Designing a minibinder against a Bacteroidota helix-turn-helix protein

The target is a helix-turn-helix protein from Bacteroidota.

Target sequence: MTNKKQINRLKIVLVEQNRTNKWLAEQLGKNITTVSRWCTNETQPAIETMIEIAGILKVDVRELLVSTKQENK

Starting binder: SEELLRRARQKLRDARREFRERPRDAAALRDAAQLIAQGWTILEDLEDDEELAREVERLMRRFRRLLRRVRRAERAVAAAEEAEEEEEENQ

Co-folded model of the target and the binder:
């Protein structure tokens, strides 16, 4: 039994924007299995890839990460 | 298939239930968002089914609308928590 730690919110943002794993894989030139592993938090994209994804989705890169909530603001 | 569609509908019902029962509980809201993501992923497997295309699109729209409500509630909970912390600090 394993628990997958939720580090990224990539799938949540994709759902909000009416996009699929396949669509994102095509935008990035990656295999759909690579994107699927990111979306389940089995693996994480590199920071540079996170920035590229944020640009494609037109969101702040911080929206792709779970909040750490270490600050009030 | 109809079984996958049934499972996606169940995820939508479960997410709505979590949201309705505990709309101010941050953990419940995150659970609702995860159920939405799971249901959406099931629907992705059905995108190529021409007979189900209209229903899949309808369910995807319902998932998106619910997610927007859940995320709005998450922001409201966070704002309320900040206001409570400020009041306690000022006592």
């Amino acid at each position: 039994m394993t628990n997958k730690k939720q580090i990224n919110r990539l799938k949540i943002v994709l759902v909000e924007q009416n996009r699929t794993n396949k669509w994102l894989a095509e935008q990035l030139g990656k295999n759909i299995t690579t994107v699927s592993r990111w979306c389940t938090n089995e693996t994480q994209p590199a920071i540079e890839t996170m920035i590229e994804i944020a640009g494609i989705l037109k969101v702040d890169v911080r929206e792709l990460l779970v909040s750490t909530k270490q600050e009030n603001k | 298939s109809e079984e996958l569609l049934r499972r996606a509908r169940q995820k939508l019902r479960d997410a709505r239930r979590e949201f309705r029962e505990r709309p101010r509980d941050a953990a419940a809201l995150r659970d609702a968002a995860q159920l939405i993501a799971q249901g959406w992923t099931i629907l992705e497997d059905l995108e190529d089914d021409e007979e189900l295309a209209r229903e899949v699109e309808r369910l995807m729209r319902r998932f998106r609308r619910l997610l927007r409500r859940v995320r709005r509630a998450e922001r409201a909970v966070a704002a309320a928590e900040e206001a409570e912390e400020e009041e306690e600090e000022n006592q």

All structures and binding effects here are computed predictions, not experimental measurements.

What happens when the binder takes A to R at position 37, R to N at position 64 and E to Q at position 82? A37 grazes target K11 and I12, R64 lies against target V15 and N18 and hydrogen-bonds to the E16 backbone, and E82 has no steady partner.

Result: Computed binding goes down sharply, and no reliable complex emerges. Arginine may be repelled by target K11, or asparagine may be too short to replace R64.

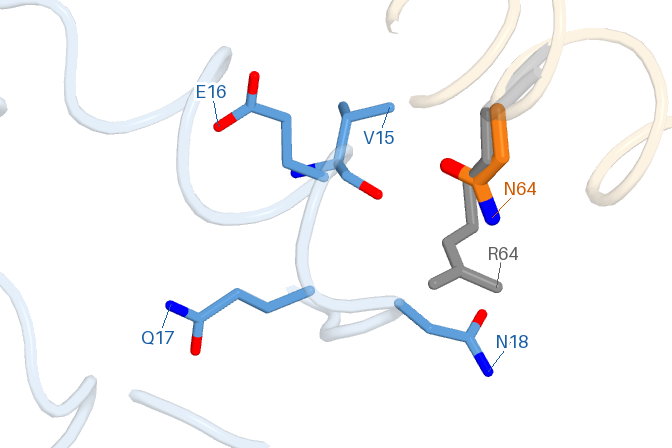
R to N at position 64, overlaid on the earlier pose, with the old side chain gray, the new one orange and target V15, E16, Q17 and N18 blue. Here and below, any dashes link polar atoms that lie close in one sampled model; some don't hold up in repeat predictions, and the text doesn't count them.

What about A to V at position 33, R to Q at position 64 and E to K at position 82? A33 brushes target I12, R64 meets target V15, E16 and N18, and E82 is unengaged.

Result: Predicted binding is essentially unchanged, so the starting design stays. V33 rests on target I12, and Q64 preserves arginine's contacts while adding a hydrogen bond to the target V15 backbone. Binder R71 loses its packing against target E16. Position 64 apparently needs no positive charge.

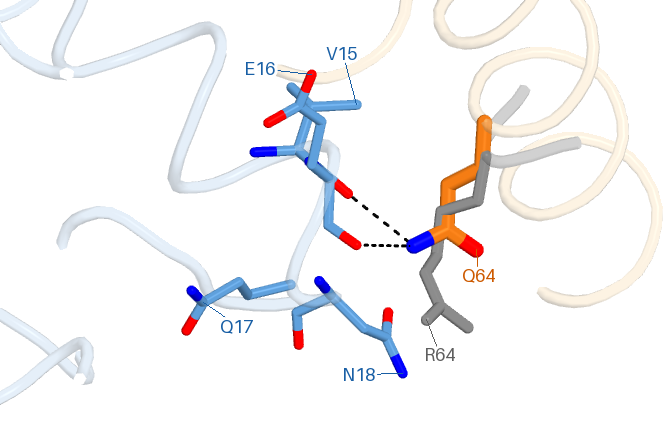
R to Q at position 64, beside target V15, E16 and N18.

How does the binder fare with E to W at position 44, R to L at position 64 and R to H at position 71? E44 forms a salt bridge with target K11, touches T20 and hydrogen-bonds to the N21 backbone. R64 meets target V15, E16 and N18. R71 lies against target I12 and E16, pairing with the latter's charge, near the like-charged R9.

Result: Predicted binding is greatly reduced, with no dependable pose. Removing the charge pairs is a plausible cause.

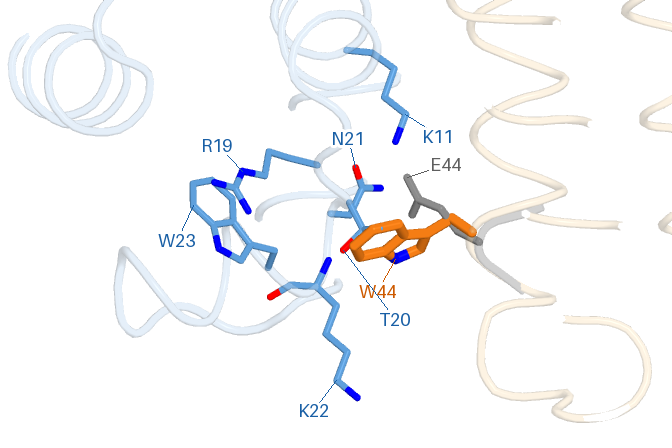
E to W at position 44, overlaid on the earlier pose near target K11, T20 and N21.

What follows from E to Q at position 44, L to K at position 67 and R to S at position 71? E44 and R71 pair with target K11 and E16 respectively, while L67 nestles among target I12, V15 and E16.

Result: The combination is predicted to be very harmful. The binder has no clear placement, perhaps because it gives up salt bridges while putting a charge on a hydrophobic patch.

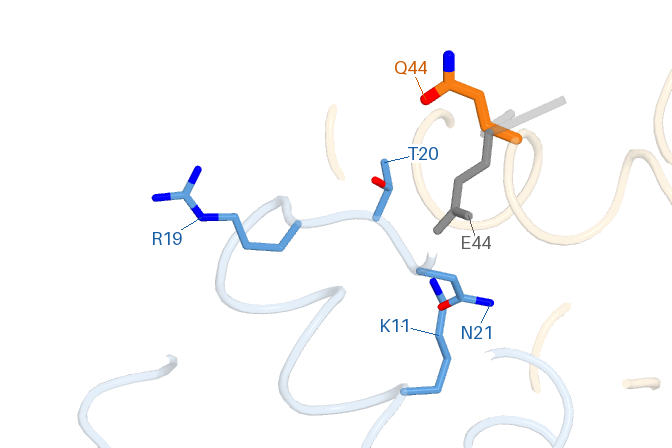
E to Q at position 44, beside target K11, T20 and N21.

What if E to Q at position 44 comes with L to I at position 67 and R to L at position 71? The old residues hold target K11, T20 and N21 and the patch of I12, V15 and E16.

Result: Computed binding goes down. Q44 keeps only a hydrogen bond to target K11, and I67 and L71 both touch target I12 and E16. Binder Q34 gains target Q6, but W40 loses target N18, and positions 64 and 67 lose target V15. Missing salt bridges and poorer coverage of V15 probably contribute.

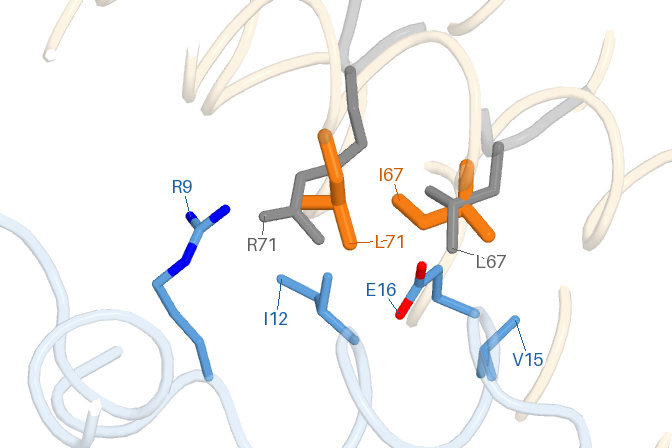
R to L at position 71 and L to I at position 67, with target R9, I12, V15 and E16.

What is the effect of A to I at position 33, L to Q at position 67 and E to Y at position 82? A33 skims target I12, L67 covers target I12, V15 and E16, and E82 lacks a partner.

Result: Predicted binding is much reduced, leaving no trustworthy complex. Polar glutamine may suit the hydrophobic patch poorly.

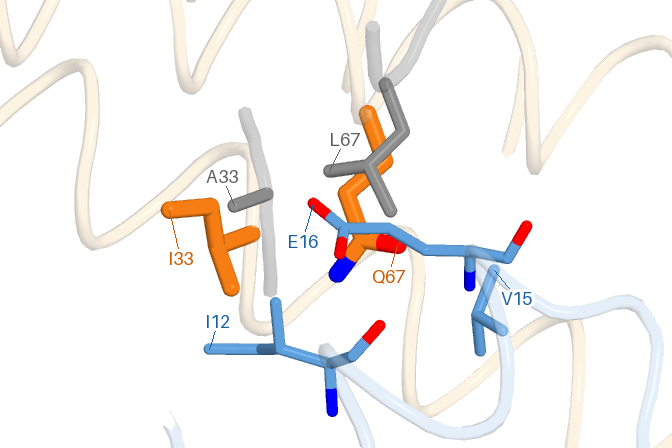
L to Q at position 67 and A to I at position 33, with target I12, V15 and E16.

How do A to L at position 33, Q to M at position 34 and E to Q at position 44 play out? A33 and Q34 lightly touch target I12 and Q6 respectively, and E44 pairs with target K11.

Result: Computed binding goes far down, and the pose is uncertain. Neutralizing E44 is the likeliest cause, though it is not tested alone.

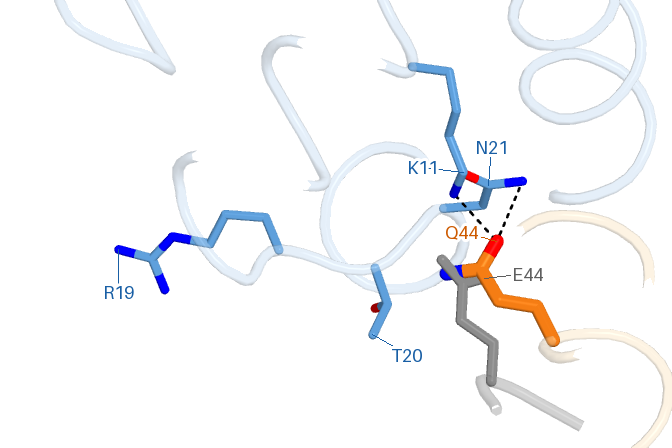
E to Q at position 44, near target K11, R19, T20 and N21.

What comes of A to G at position 37, L to F at position 67 and R to S at position 71? A37 grazes target K11 and I12, while L67 and R71 together cover target I12, V15 and E16.

Result: These swaps are predicted to be severely harmful, with no convincing complex. Glycine may loosen the helix, phenylalanine may fit badly, and serine cannot form a salt bridge.

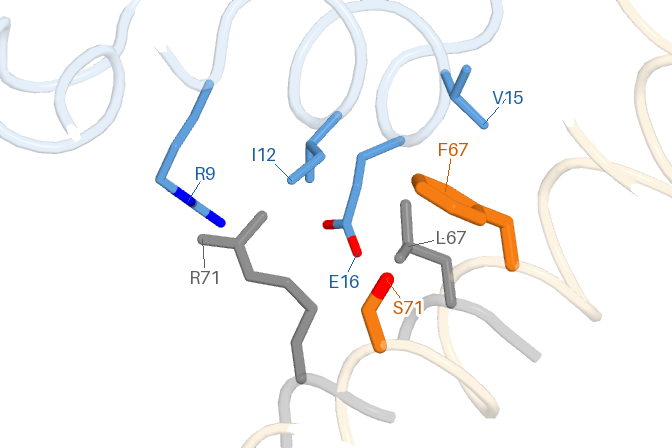
L to F at position 67 and R to S at position 71, with target R9, I12, V15 and E16.

What about Q to R at position 34, A to H at position 37 and R to V at position 71? Q34 brushes target Q6, A37 brushes target K11 and I12, and R71 pairs with target E16.

Result: Predicted binding is sharply reduced. Without a reliable pose, the loss of R71's salt bridge is only one possible explanation.

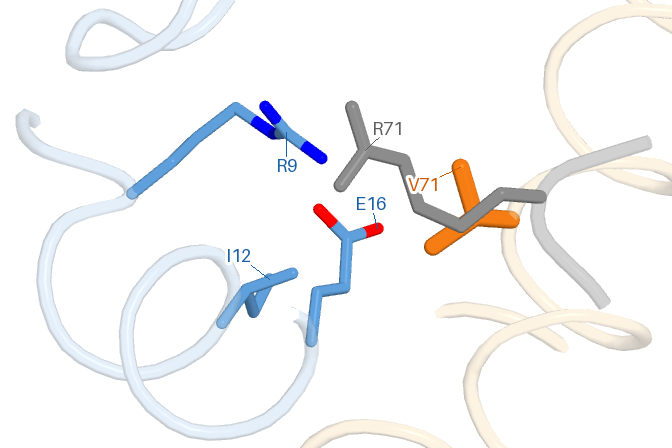
R to V at position 71, near target R9, I12 and E16.

How does a variant with Q to T at position 34, A to Q at position 37 and E to H at position 44 compare? Q34 and A37 skim target Q6, K11 and I12, while E44 engages target K11, T20 and N21.

Result: Computed binding goes down steeply, and placement is unclear. Histidine presumably cannot replace an acid beside target K11.

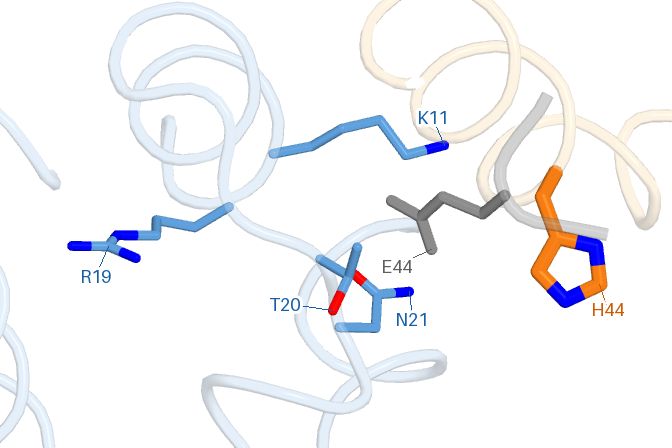
E to H at position 44, beside target K11, T20 and N21.

What happens with A to V at position 37, E to Q at position 81 and E to A at position 82? A37 just reaches target K11 and I12, and neither glutamate has a lasting target contact.

Result: Predicted binding is improved, and this becomes the best design so far. V37 presses against target K11, and A82 grazes target E71. Valine plausibly fills a small gap, although removing the acids may also matter.

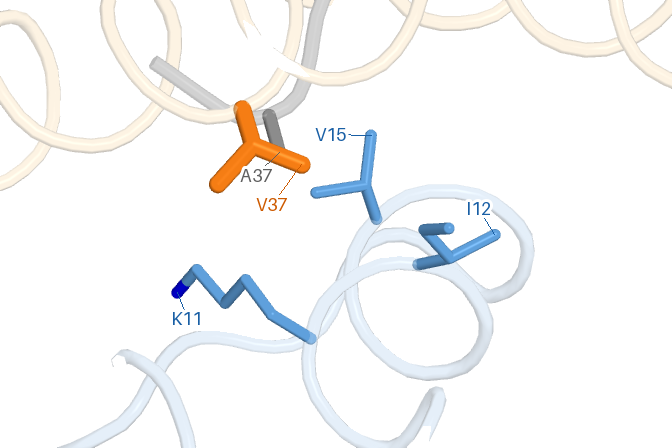
A to V at position 37, with target K11, I12 and V15.

From there, what do V to I at position 37, E to N at position 44 and A to P at position 79 do? V37 and E44 both engage target K11, while A79 has no steady partner.

Result: They are predicted to be highly harmful, yielding no dependable pose. The lost charge may be responsible, and proline could also disrupt the binder's third helix.

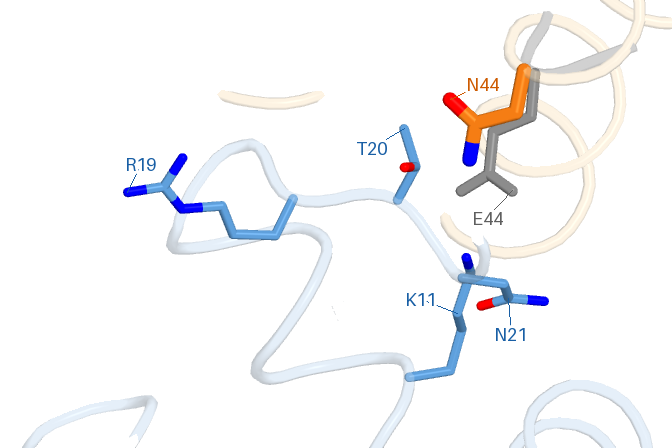
E to N at position 44, overlaid on the earlier pose near target K11, T20 and N21.

What follows from E to L at position 44, R to G at position 71 and R to Q at position 75? E44 pairs with target K11, R71 touches target I12 and pairs with E16, and R75 is unengaged.

Result: Computed binding goes down heavily, with no settled complex. Losing salt bridges on both contacting helices is the likely reason.

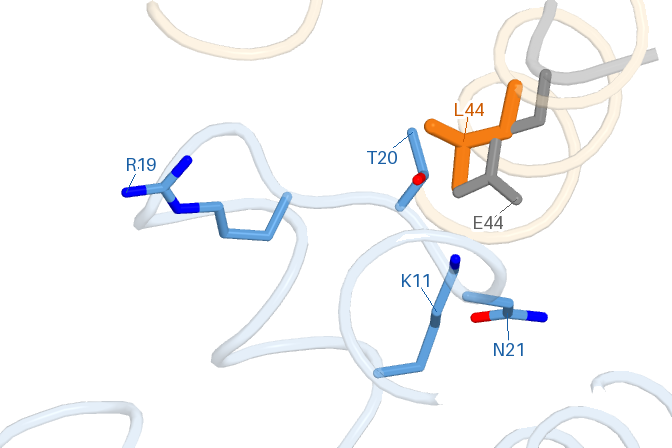
E to L at position 44, overlaid on the earlier pose beside target K11, T20 and N21.

How does the binder respond to Q to Y at position 34, R to H at position 64 and R to Q at position 75? Q34 grazes target Q6, R64 meets target V15, E16 and N18, and R75 lacks a partner.

Result: The swaps are predicted to be harmless but are not kept. Y34 leans on target Q6, H64 makes only a hydrogen bond to the target V15 backbone, and binder R71 leaves target I12. Gains and losses may cancel.

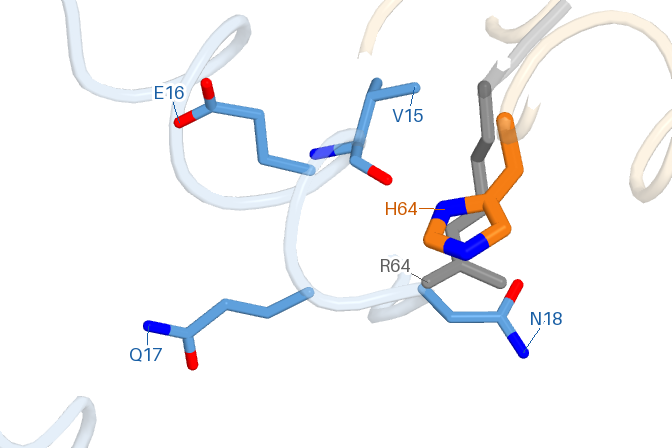
R to H at position 64, with target V15, E16 and N18.

What is the effect of E to D at position 47, L to E at position 67 and E to D at position 85? E47, in a loop, brushes target T20 and K22, L67 covers target I12, V15 and E16, and E85 has no regular contact.

Result: Predicted binding is greatly reduced, and no clear pose remains. An acid at position 67 probably suits neither the hydrophobic patch nor target E16.

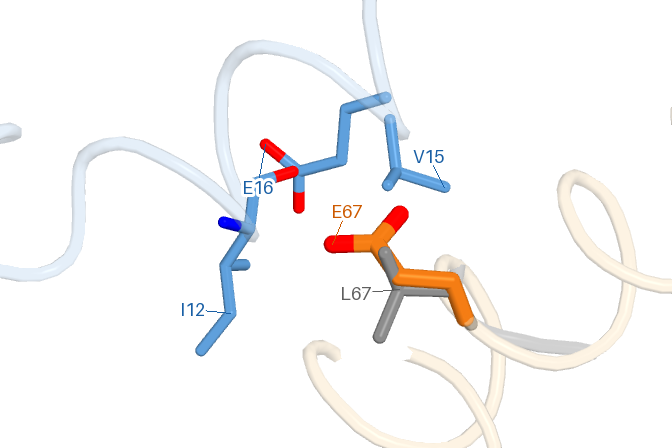
L to E at position 67, overlaid on the earlier pose near target I12, V15 and E16.

What about E to M at position 47, L to Y at position 67 and A to F at position 78? E47 skims target T20 and K22, L67 sits on the hydrophobic patch, and A78 just reaches target E71.

Result: Computed binding goes far down, without a credible complex. Like phenylalanine, tyrosine may be too bulky for position 67.

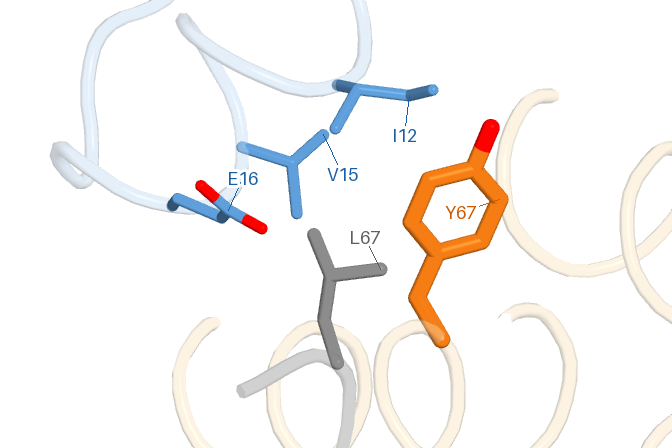
L to Y at position 67, with target I12, V15 and E16.

What comes of V to L at position 37, E to N at position 47 and A to L at position 78? V37 rests on target K11, E47 grazes target T20 and K22, and A78 grazes target E71.

Result: Predicted binding is about unchanged, and the best design so far stays. The binder shifts, with L37 touching target K11 and I12, and N47 and L78 unengaged. Binder R64 hydrogen-bonds to target N18 and binder R68 to the target E16 backbone, while binder R71 pairs with target E63. These gains may offset W40 losing target N18 and E44 losing target T20.

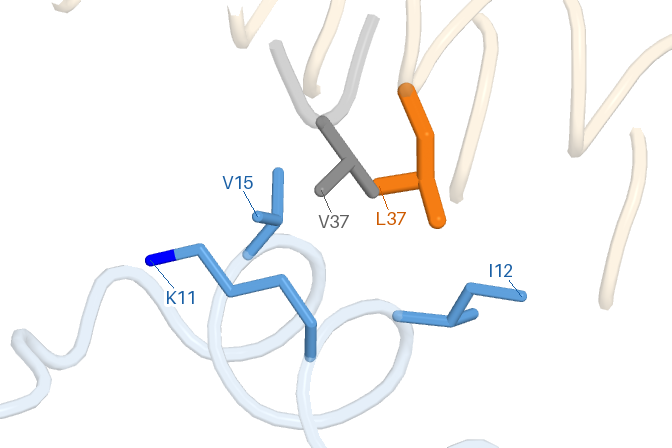
V to L at position 37, beside target K11, I12 and V15.

How do A to L at position 33, T to D at position 41 and L to A at position 52 play out? T41 brushes target K11, while A33 and L52 have no steady target contact in this design.

Result: Computed binding goes up, making this the best design so far. L33 settles against target I12, D41 forms a salt bridge with target K11, and A52 remains unengaged. Both new contacts probably help, though their shares cannot be separated.

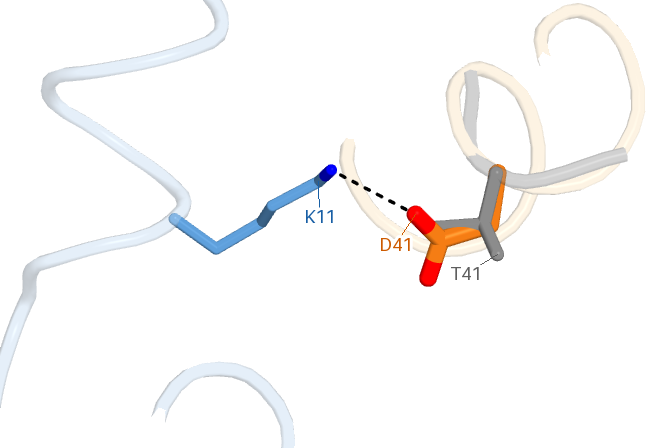
T to D at position 41, beside target K11.

What happens with Q to N at position 34, I to V at position 42 and F to L at position 63? Q34 skims target Q6, and the others lack lasting target contacts.

Result: This set is predicted to be harmless and is not carried forward. N34 still skims target Q6, and V42 and L63 stay unengaged. Binder V37 gains target I12, while R64 trades packing against target V15 for E16, apparently with little net effect.

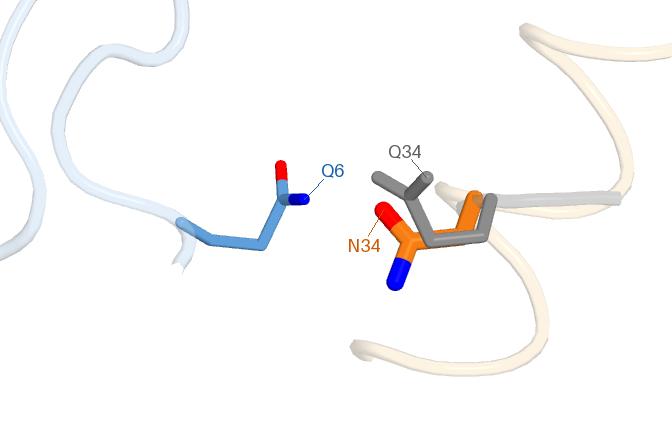
Q to N at position 34, near target Q6.

The overall best design carries L33, V37, D41, A52, Q81 and A82. Its predicted binding is greatly improved over the start, and its interface is modelled with confidence.

Final binder: SEELLRRARQKLRDARREFRERPRDAAALRDALQLIVQGWDILEDLEDDEEAAREVERLMRRFRRLLRRVRRAERAVAAAQAAEEEEEENQ

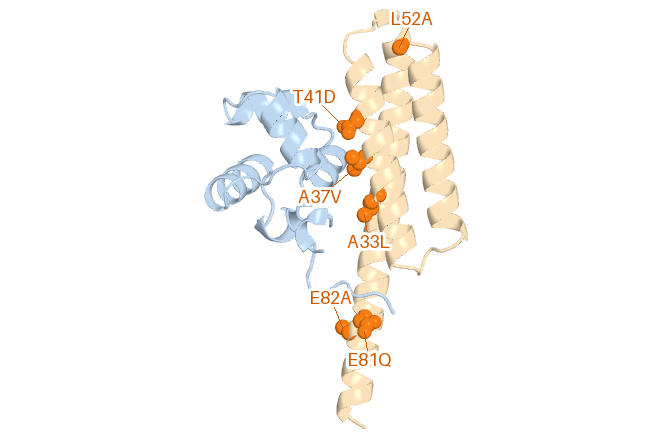
The final complex, with the target pale blue, the binder pale orange and side chains that differ from the start as orange spheres.

The predictions favor a binder that surrounds target K11 with acids at positions 41 and 44 and a modest hydrophobic side chain, such as valine, at 37. They favor leucines at 33 and 67 over the patch formed by target I12 and V15, with binder W40 against target V15 and N18. Binder R71 and E74 supply opposite charges to target E16 and R9 respectively, although E74, like W40, is never varied. Positions 34 and 64 appear more tolerant, with 64 accepting glutamine or histidine.

The predictions argue against removing E44 or R71 and against polar, charged or aromatic residues at 67. Because the swaps always come in groups, each of these preferences is an inference from recurring patterns.